Nanobody variants against an acyl carrier protein

The surface covered here is a mostly helical face of a small protein, with alanine and leucine side chains lying among acidic and amide ones. The target is an acyl carrier protein from Nocardiaceae, one of a family that carries growing acyl chains during fatty acid synthesis. The binder is a nanobody, a single antibody domain that makes contact through three loops (CDR1, CDR2 and CDR3) and some of its framework. Nobody has measured binding for any of these designs; the structures and the outcomes alike are computed.

Target, acyl carrier protein: MATQFTLEDLRRILREGSGDSAGLDGDFAEIEFETLGYESLALLETTSRIKREFGVTLDDDAVVAATTPQQLVDLVNTALLADAQAP

Starting nanobody: QVQLQESGGGLVQAGSSLRLACAATGSITRFSLMGWYRQAPGKQRGMVAIIFSKGIPNYADSVKGRFTISRDNAKNTVYLQMNSLKPEDTATYYCHALSSNSSSSSDSYELYWGQGTQVTVSS

Predicted structure:
């Protein structure tokens, strides 16, 4: 199981599952998903892939609160670290 | 060294309110995300609420409409207002804070935890 989730992991998953955007080619961490062309349904599909690939527990409503790629990365890493520290 | 200290737990009757606080001290870094997890005996630790540095909150379904998370960035403190408490809210509540590296190519994250504060809700 991966020990962390990166912006590069997110870039890959967005391209593979929800389609490519020219905005993904550069520094996209603080560009809102809506500005990048990804809406809530696409983000839920992306999150489903993240949950399966990384084995992380994520609430779908928590994902909707992450409006930028950096926020989503932070959310996923919090969940990964918390899961790793489970009793 | 960063330390998180929770306060505000206790024993209350169902329907009561409590307010938890968690203050970060030590070598203070930028926390992109702070929040609360809880764990009841024999159960896995579960997310209760999180709040991003820009103040955007998120909640587990079981607490939506009853709990409110807020943060004071000047004091590096996160709060959890817990209203309409139920016996199923009984747990040890753990504050957490995520320190993130500002470099997008450096994937160094640290998750800090408090020692926990007990919340017990009797029926």
């Amino acid at each position: 199981m991966a020990t962390q989730f990166t912006l590069e992991d997110l870039r890959r998953i967005l391209r593979e599952g929800s389609g490519d955007s020219a905005g993904l080619d550069g520094d996209f961490a603080e560009i809102e998903f809506e500005t990048l062309g990804y809406e809530s349904l696409a983000l839920l599909e992306t999150t489903s892939r993240i949950k399966r690939e990384f084995g992380v527990t994520l609430d779908d409503d928590a994902v909707v609160a992450a409006t930028t790629p950096q926020q989503l990365v932070d959310l996923v890493n919090t969940a990964l670290l918390a899961d790793a520290q489970a009793p | 060294q960063v330390q998180l200290q929770e306060s505000g737990g206790g024993l209350v009757q169902a329907g009561s309110s409590l307010r938890l606080a968690c203050a970060a001290t030590g070598s203070i870094t930028r926390f992109s995300l702070m929040g609360w997890y809880r764990q009841a005996p024999g159960k896995q630790r579960g997310m209760v609420a999180i709040i991003f540095s820009k103040g955007i909150p998120n909640y587990a379904d079981s607490v939506k409409g009853r709990f409110t998370i807020s943060r004071d960035n000047a004091k590096n403190t996160v709060y959890l207002q817990m209203n309409s408490l139920k016996p199923e809210d009984t747990a040890t509540y753990y504050c957490h804070a995520l320190s993130s590296n500002s470099s997008s190519s450096s994937d160094s994250y640290e998750l800090y935890w408090g020692q926990g504060t007990q919340v017990t809700v009797s029926s």

Numbers count straight along each chain as shown, not by an antibody numbering scheme. In the starting model, CDR1 and CDR2 cover the target from Asp61 to Leu75: the binder's Leu33 sits on Leu75, and its Phe52 on Ala65, Ala66 and Gln71. CDR3 runs along the neighboring stretch, where the binder's Tyr109 meets Gln70, Val73 and Asn77, and its Leu111 meets Thr78, Leu81 and Ala82. At the edge, the binder's framework Lys64 forms a salt bridge with the target's Asp61. This design is the first baseline, and each variant is compared with the baseline of its moment.

Variant 1 combines N58F in CDR2 with Y109Q in CDR3. Asn58 hydrogen-bonds to the backbone of the target's Asp61 and Ala62 and touches Ala62 and Ala65; Tyr109 hydrogen-bonds to Gln70 and rests on Val73 and Asn77. Predicted affinity hardly moves, and the baseline stays. Phe58 now lies against Asp59, Asp61, Ala62 and Ala65, while Gln109 hydrogen-bonds to Asp74 and Asn77. The new contacts may simply make up for the lost ones.

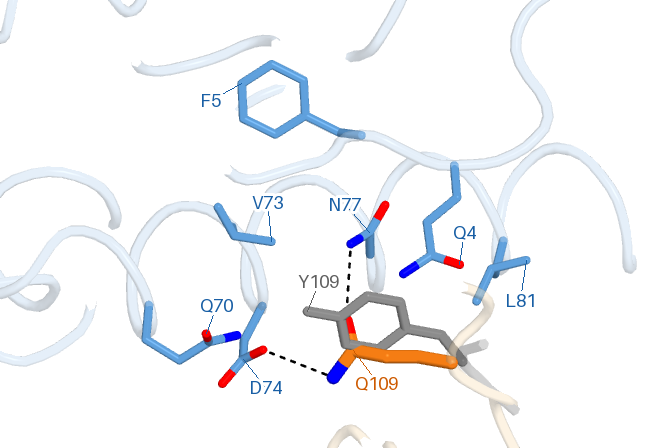
Y109Q, with the old side chain in gray, the new one in orange and target residues including Gln70, Asp74 and Asn77 in blue. In every panel, a dashed line is a polar contact in that particular model; the description keeps to bonds found in a majority of the models.

Variant 2 is a single CDR2 swap, F52R. Phe52 lies flat against the target's Ala65, Ala66 and Gln71. The change is predicted to weaken binding, so Phe52 stays. The model cannot settle on a position for Arg52, perhaps because a charged chain suits this alanine-lined patch poorly.

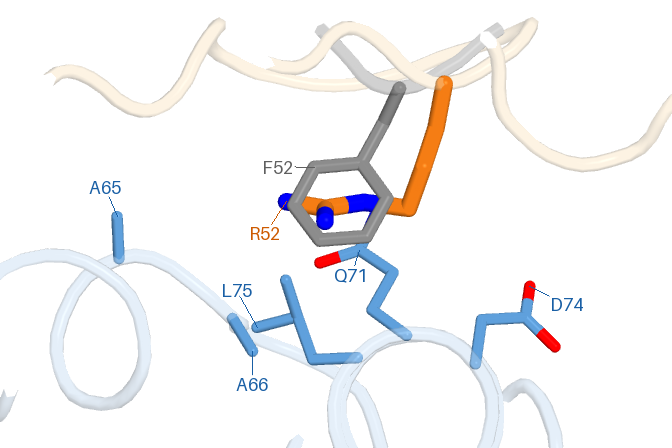
F52R beside the target's Ala65, Ala66 and Gln71.

Variant 3 changes two CDR3 residues, L98H and D107T. Leu98 rests on the target's Asp74; Asp107 makes a backbone hydrogen bond to Gln4 and touches Thr6. The pair is predicted to bind much worse, and the baseline is kept. Neither new side chain is placed reliably. Histidine is more polar than leucine, which may cost contact at position 98, but the two swaps cannot be told apart here.

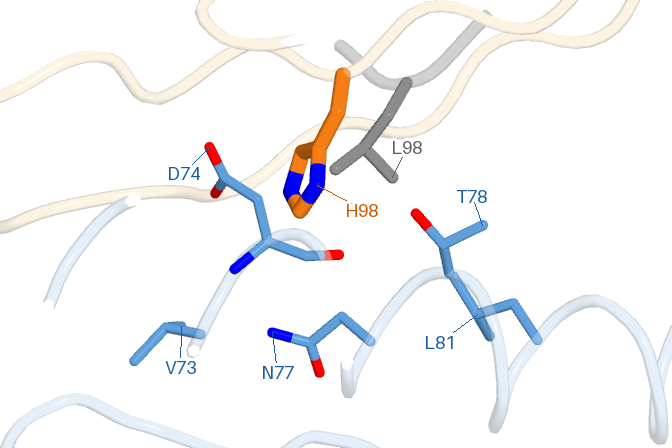
L98H, drawn with the target's Val73, Asp74 and Asn77.

Variant 4 also alters CDR3 twice, with Y109R and L111T. Tyr109 has the Gln70, Val73 and Asn77 contacts already described, and Leu111 fills in against Thr78, Leu81 and Ala82. Predicted affinity falls sharply; neither swap is kept. Both new residues lack a dependable position in the model. Threonine is smaller and more polar than leucine, a likely handicap beside Leu81, though the share due to each swap is unknown.

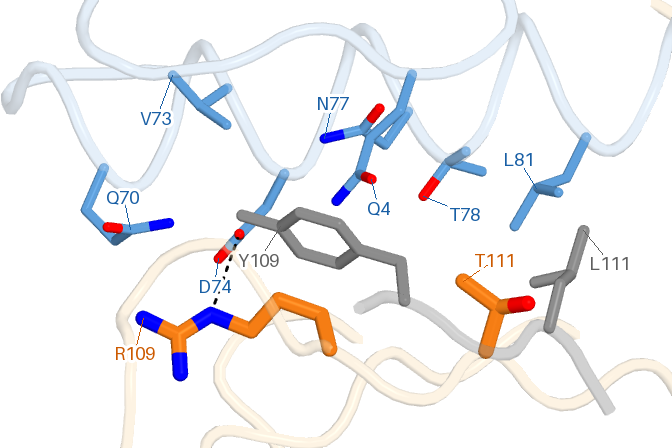
Y109R and L111T near the target's Gln70, Asn77, Thr78 and Leu81.

Variant 5 returns to CDR2 with F52I, again replacing the ring that covers the target's Ala65, Ala66 and Gln71. This too is expected to hurt binding, and the baseline does not change. Ile52 reaches only Gln71. It is still greasy but smaller than phenylalanine and has no flat ring, which probably explains the lost coverage of the alanines.

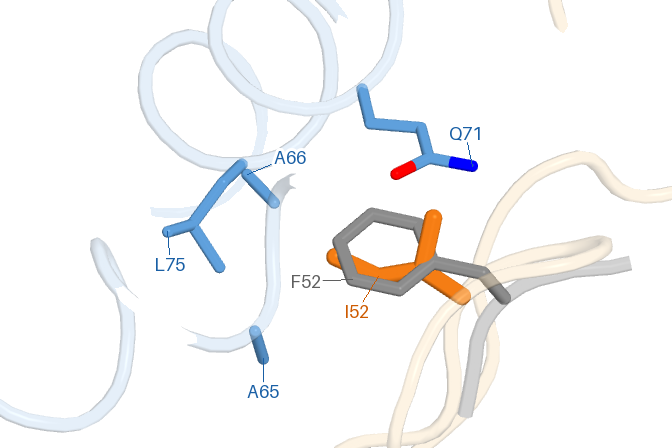
F52I against the target's Ala65, Ala66 and Gln71.

Variant 6 is I56S, at a CDR2 position where isoleucine only grazes the target's Ala65, Thr67 and Gln71. The prediction is essentially level, and Ile56 remains. Ser56 makes no lasting contact with the target. Since the original side chain was contributing little, there was probably little to lose.

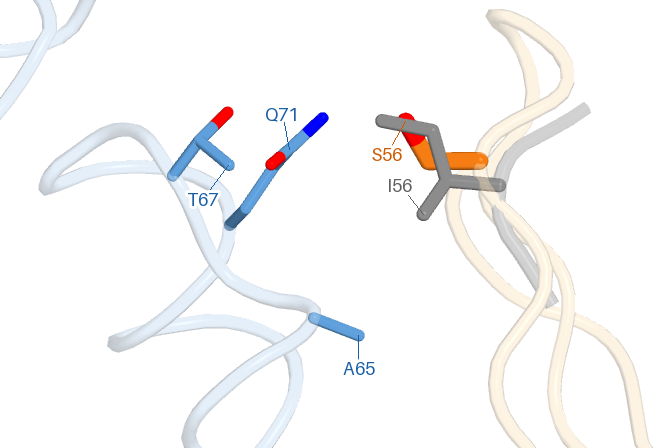
I56S, with the target's Ala65, Thr67 and Gln71.

Variant 7 joins F52I to Y109E, so the CDR2 ring on Ala65, Ala66 and Gln71 and the CDR3 tyrosine on Gln70, Val73 and Asn77 both go. It is predicted to bind far worse than the baseline, which stands. Neither new residue has a trustworthy position. F52I was already unfavorable alone; a negative charge at 109, close to the target's Asp74, may add repulsion.

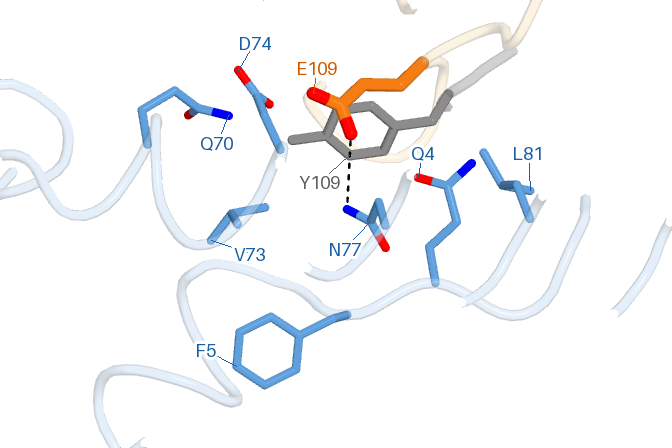
Y109E close to the target's Gln70, Val73, Asp74 and Asn77.

Variant 8 makes a small change in CDR3, L111I. Leu111 touches the target's Thr78, Leu81 and Ala82. Even so, predicted affinity falls, and leucine is retained. Ile111 keeps only Leu81. The two side chains are equally greasy, so the difference is probably one of shape: the branch sits in another place and covers less.

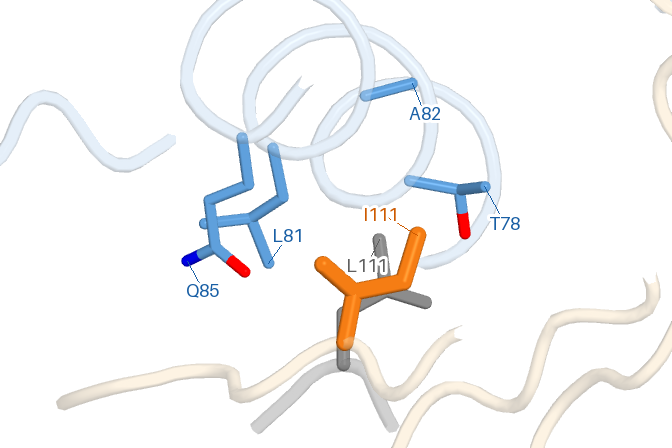
L111I at the target's Thr78, Leu81 and Ala82.

Variant 9 is S100R, in CDR3. Ser100 does no more than brush the target's Asp74. The swap is predicted to strengthen binding and becomes part of the new baseline. Arg100 forms a salt bridge with Asp74 and also lies on Gln70, while the binder's Ile50 and Tyr109 pick up contacts with Ala62 and Asp74. Opposite charges meeting is the likely reason.

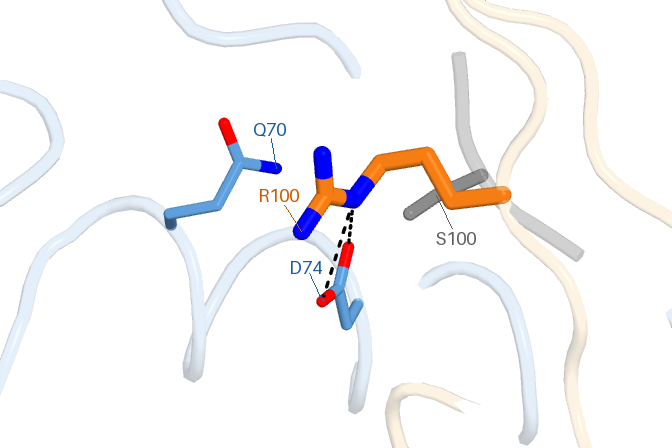
S100R with the target's Gln70 and Asp74.

Variant 10 pairs L33I in CDR1 with F52W in CDR2. Leu33 sits on the target's Leu75, and Phe52 on Ala65, Ala66 and Gln71. Together they are predicted to bind better, and both are carried forward. Ile33 touches Asp74 as well as Leu75; Trp52 keeps the phenylalanine's contacts, adds Leu75 and hydrogen-bonds to the backbone of Gln71. Tryptophan's larger ring may account for some of the gain, but the swaps were not separated.

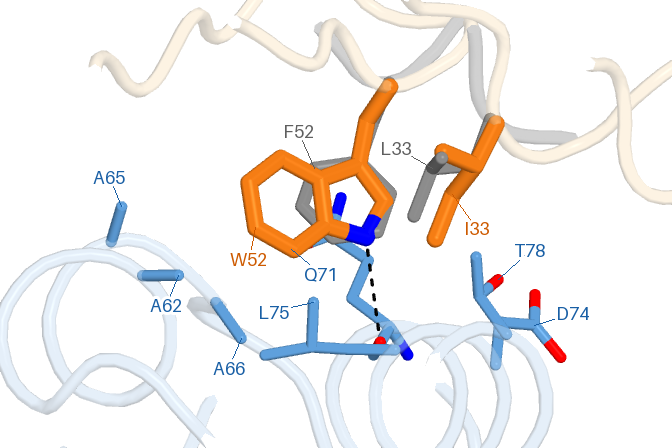
L33I and F52W over the target's Ala65, Ala66, Gln71 and Leu75.

Variant 11 is Y109W in CDR3. In the current baseline Tyr109 hydrogen-bonds to the target's Gln70 and Asp74 and rests on Gln4, Asp74 and Asn77. Predicted affinity rises, and Trp109 joins the baseline. It keeps a hydrogen bond to Asp74, gives up the one to Gln70, and spreads over Gln4, Thr6, Val73 and Asn77. The broader aromatic surface seems to outweigh the lost bond.

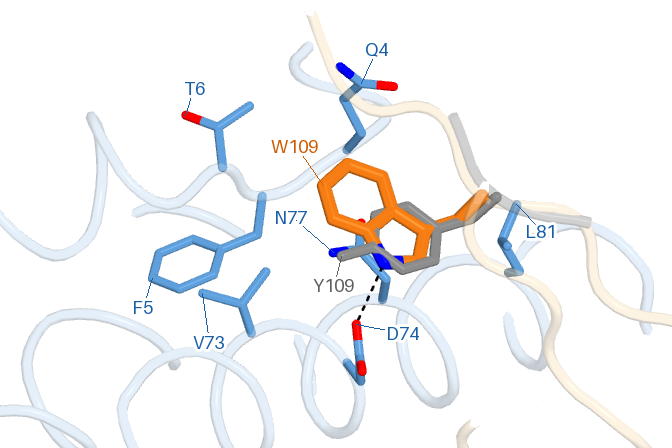
Y109W among the target's Gln4, Thr6, Val73, Asp74 and Asn77.

Variant 12 brings I33E in CDR1 together with R100V in CDR3. Ile33 lies on the target's Asp74 and Leu75; Arg100 holds its salt bridge to Asp74 and touches Gln70. The double swap is predicted to weaken binding severely, so the baseline is unchanged. Neither replacement can be positioned with confidence. One swap brings a negative charge toward Asp74 and the other removes a positive one, so both plausibly hurt.

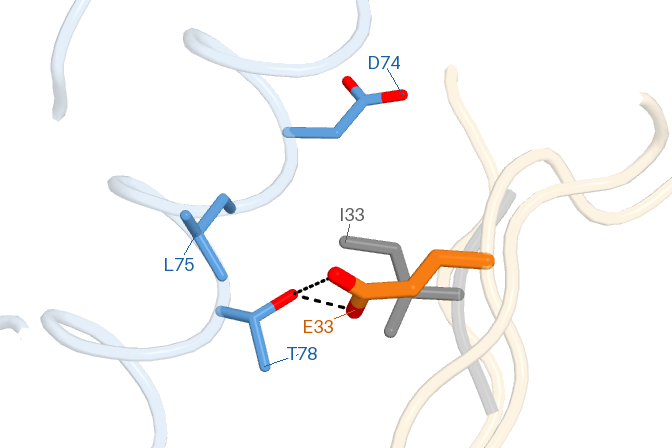
I33E near the target's Asp74, Leu75 and Thr78.

Variant 13 tests the opposite charge at the same CDR1 position, I33R, again replacing the isoleucine on the target's Asp74 and Leu75. It is expected to hurt badly, and Ile33 stays. No reliable position emerges for Arg33. Nearby Asp74 does not rescue it, which suggests that a charge of either sign is a poor match for the greasy contact with Leu75.

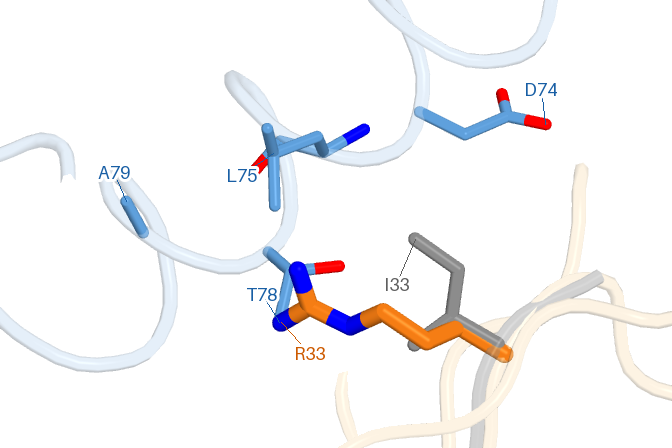
I33R, laid onto the earlier design's pose, with the target's Asp74, Leu75 and Thr78.

Variant 14 couples I56L in CDR2 with R100E in CDR3. Ile56 merely skims Ala65, Thr67 and Gln71 on the target, whereas Arg100 has the salt bridge to Asp74 and the contact with Gln70. Predicted affinity drops steeply; the baseline survives. Neither Leu56 nor Glu100 holds a stable contact. Reversing the charge opposite Asp74 is the likelier cause, although the pair was tested only together.

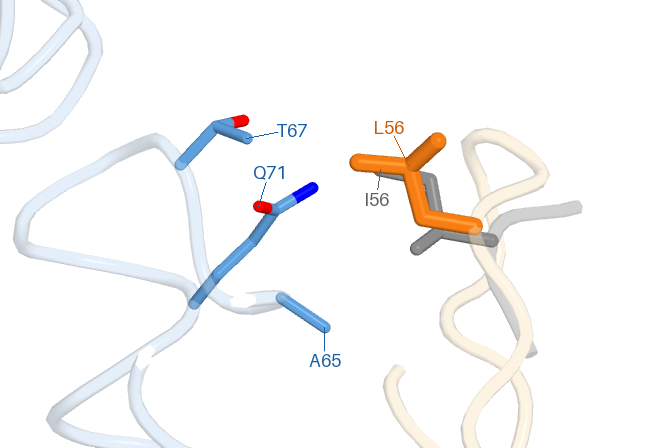
I56L by the target's Ala65, Thr67 and Gln71.

Variant 15 makes two CDR2 swaps, W52F and N58A. Trp52 covers the target's Ala65, Ala66, Gln71 and Leu75 and hydrogen-bonds to the backbone of Gln71; Asn58 now hydrogen-bonds to Asp59 and touches Asp61 and Ala62. The predicted change is negligible, and neither swap is adopted. Phe52 keeps Ala65, Ala66 and Gln71, and Ala58 keeps Ala62. The binder's Met47, Ile50 and Lys64 gain contacts with Asp59, Ala62 and Asp61, which may balance the losses.

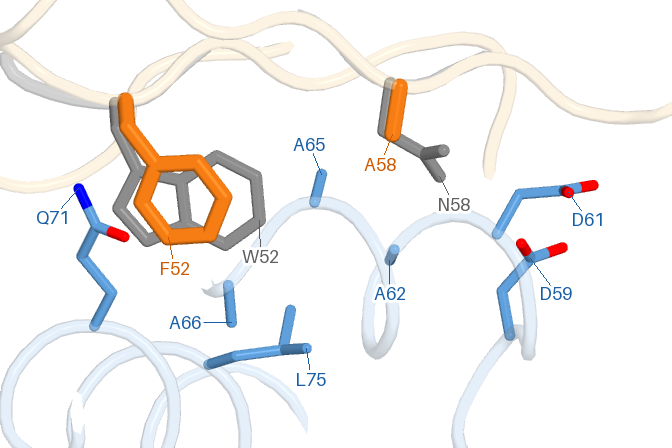
W52F and N58A with the target's Asp59, Ala62, Ala65 and Gln71.

Variant 16 sets N58A in CDR2 beside L111F in CDR3. Asn58 has the same Asp59, Asp61 and Ala62 contacts as before, and Leu111 lies on the target's Leu81 and Ala82. The combination is predicted to bind better, and both swaps enter the baseline. Ala58 still touches Ala62, while Phe111 covers Thr78, Leu81 and Ala82. The larger, aromatic side chain at 111 is a reasonable explanation, but the effect of each swap is not isolated.

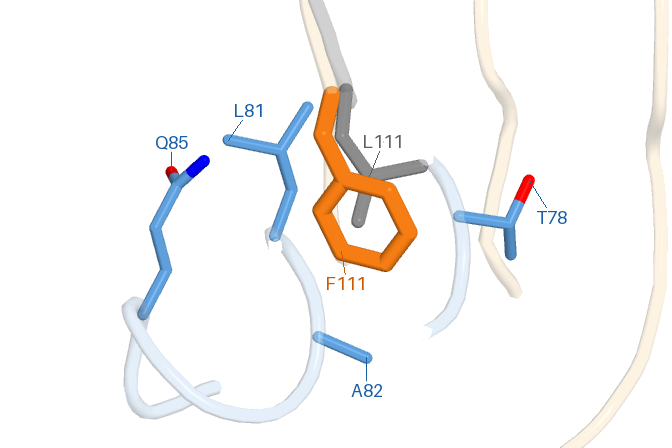
L111F against the target's Thr78, Leu81 and Ala82.

Variant 17 reverses two earlier changes, with A58N in CDR2 and W109Y in CDR3. Ala58 touches the target's Ala62; Trp109 hydrogen-bonds to Asp74 and spreads over Gln4, Thr6, Val73 and Asn77. Predicted affinity falls, and the baseline holds. Asn58 regains Asp61 and a hydrogen bond to the backbone of Ala62, yet Tyr109 loses Thr6 and Val73. The smaller ring may be the weak point, as the extra polar bond at 58 does not compensate.

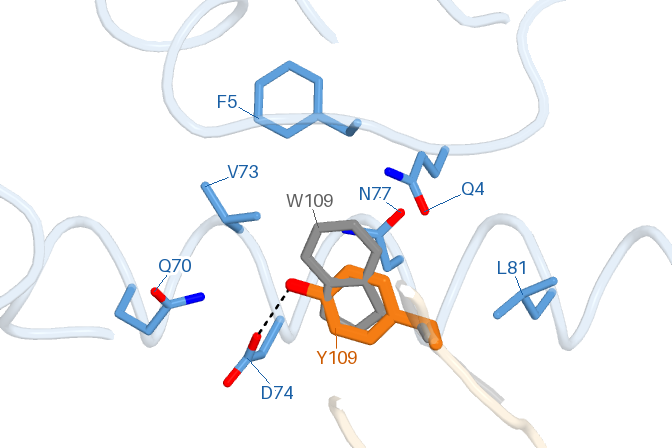
W109Y among the target's Gln4, Val73, Asp74 and Asn77.

Variant 18 alters CDR3 with R100N and D107S. Arg100 has its salt bridge to the target's Asp74 and its contact with Gln70; Asp107 now only skirts Gln4 and Gln70. The two designs are predicted to bind about equally well, and the baseline is left alone. Asn100 hydrogen-bonds to Asp74, and Ser107 lightly touches Gln4 and Thr6. That hydrogen bond may stand in for much of the salt bridge.

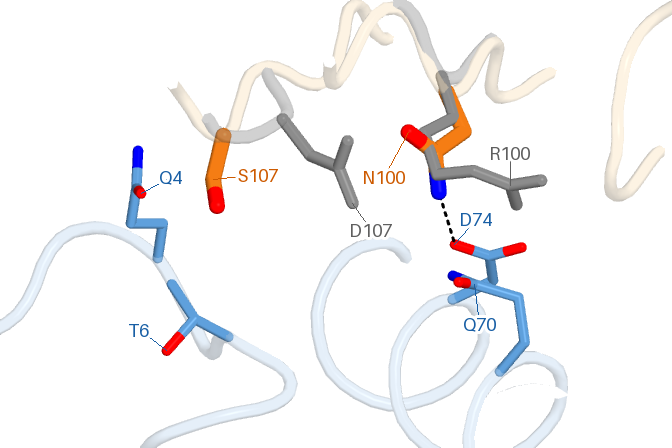
R100N and D107S with the target's Gln4, Thr6, Gln70 and Asp74.

The best design by prediction is variant 16, which carries L33I, F52W, N58A, S100R, Y109W and L111F. It is predicted to bind much better than the starting nanobody.

Best design: QVQLQESGGGLVQAGSSLRLACAATGSITRFSIMGWYRQAPGKQRGMVAIIWSKGIPAYADSVKGRFTISRDNAKNTVYLQMNSLKPEDTATYYCHALSRNSSSSSDSWEFYWGQGTQVTVSS

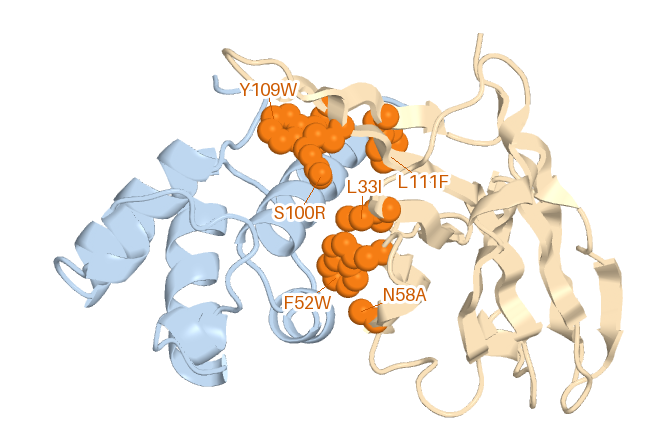
The whole complex, with the target in pale blue, the binder in pale orange and the side chains that differ from the start as orange spheres.

What this target wants from a binder, as far as the predictions go, is broad aromatic and greasy side chains over its alanines and leucines, with a positive charge placed at Asp74. Binder position 52 favors an aromatic ring over Ala65, Ala66 and Gln71; isoleucine and arginine both do worse, while the choice between tryptophan and phenylalanine remains open. Position 33 favors a greasy residue on Leu75, and charge there is best avoided. Position 109 favors tryptophan, with glutamate and arginine doing badly in combinations. Position 111 favors a side chain that covers Thr78, Leu81 and Ala82: leucine does this better than isoleucine, and phenylalanine looks better still, though it was tested only alongside N58A. At position 100, arginine improves on serine by pairing with Asp74; asparagine appears tolerable, and glutamate looks like one to avoid. Position 58 can apparently be as small as alanine, and position 56 matters little. Leu98 is worth keeping, with the caution that its only test came paired with a change at 107.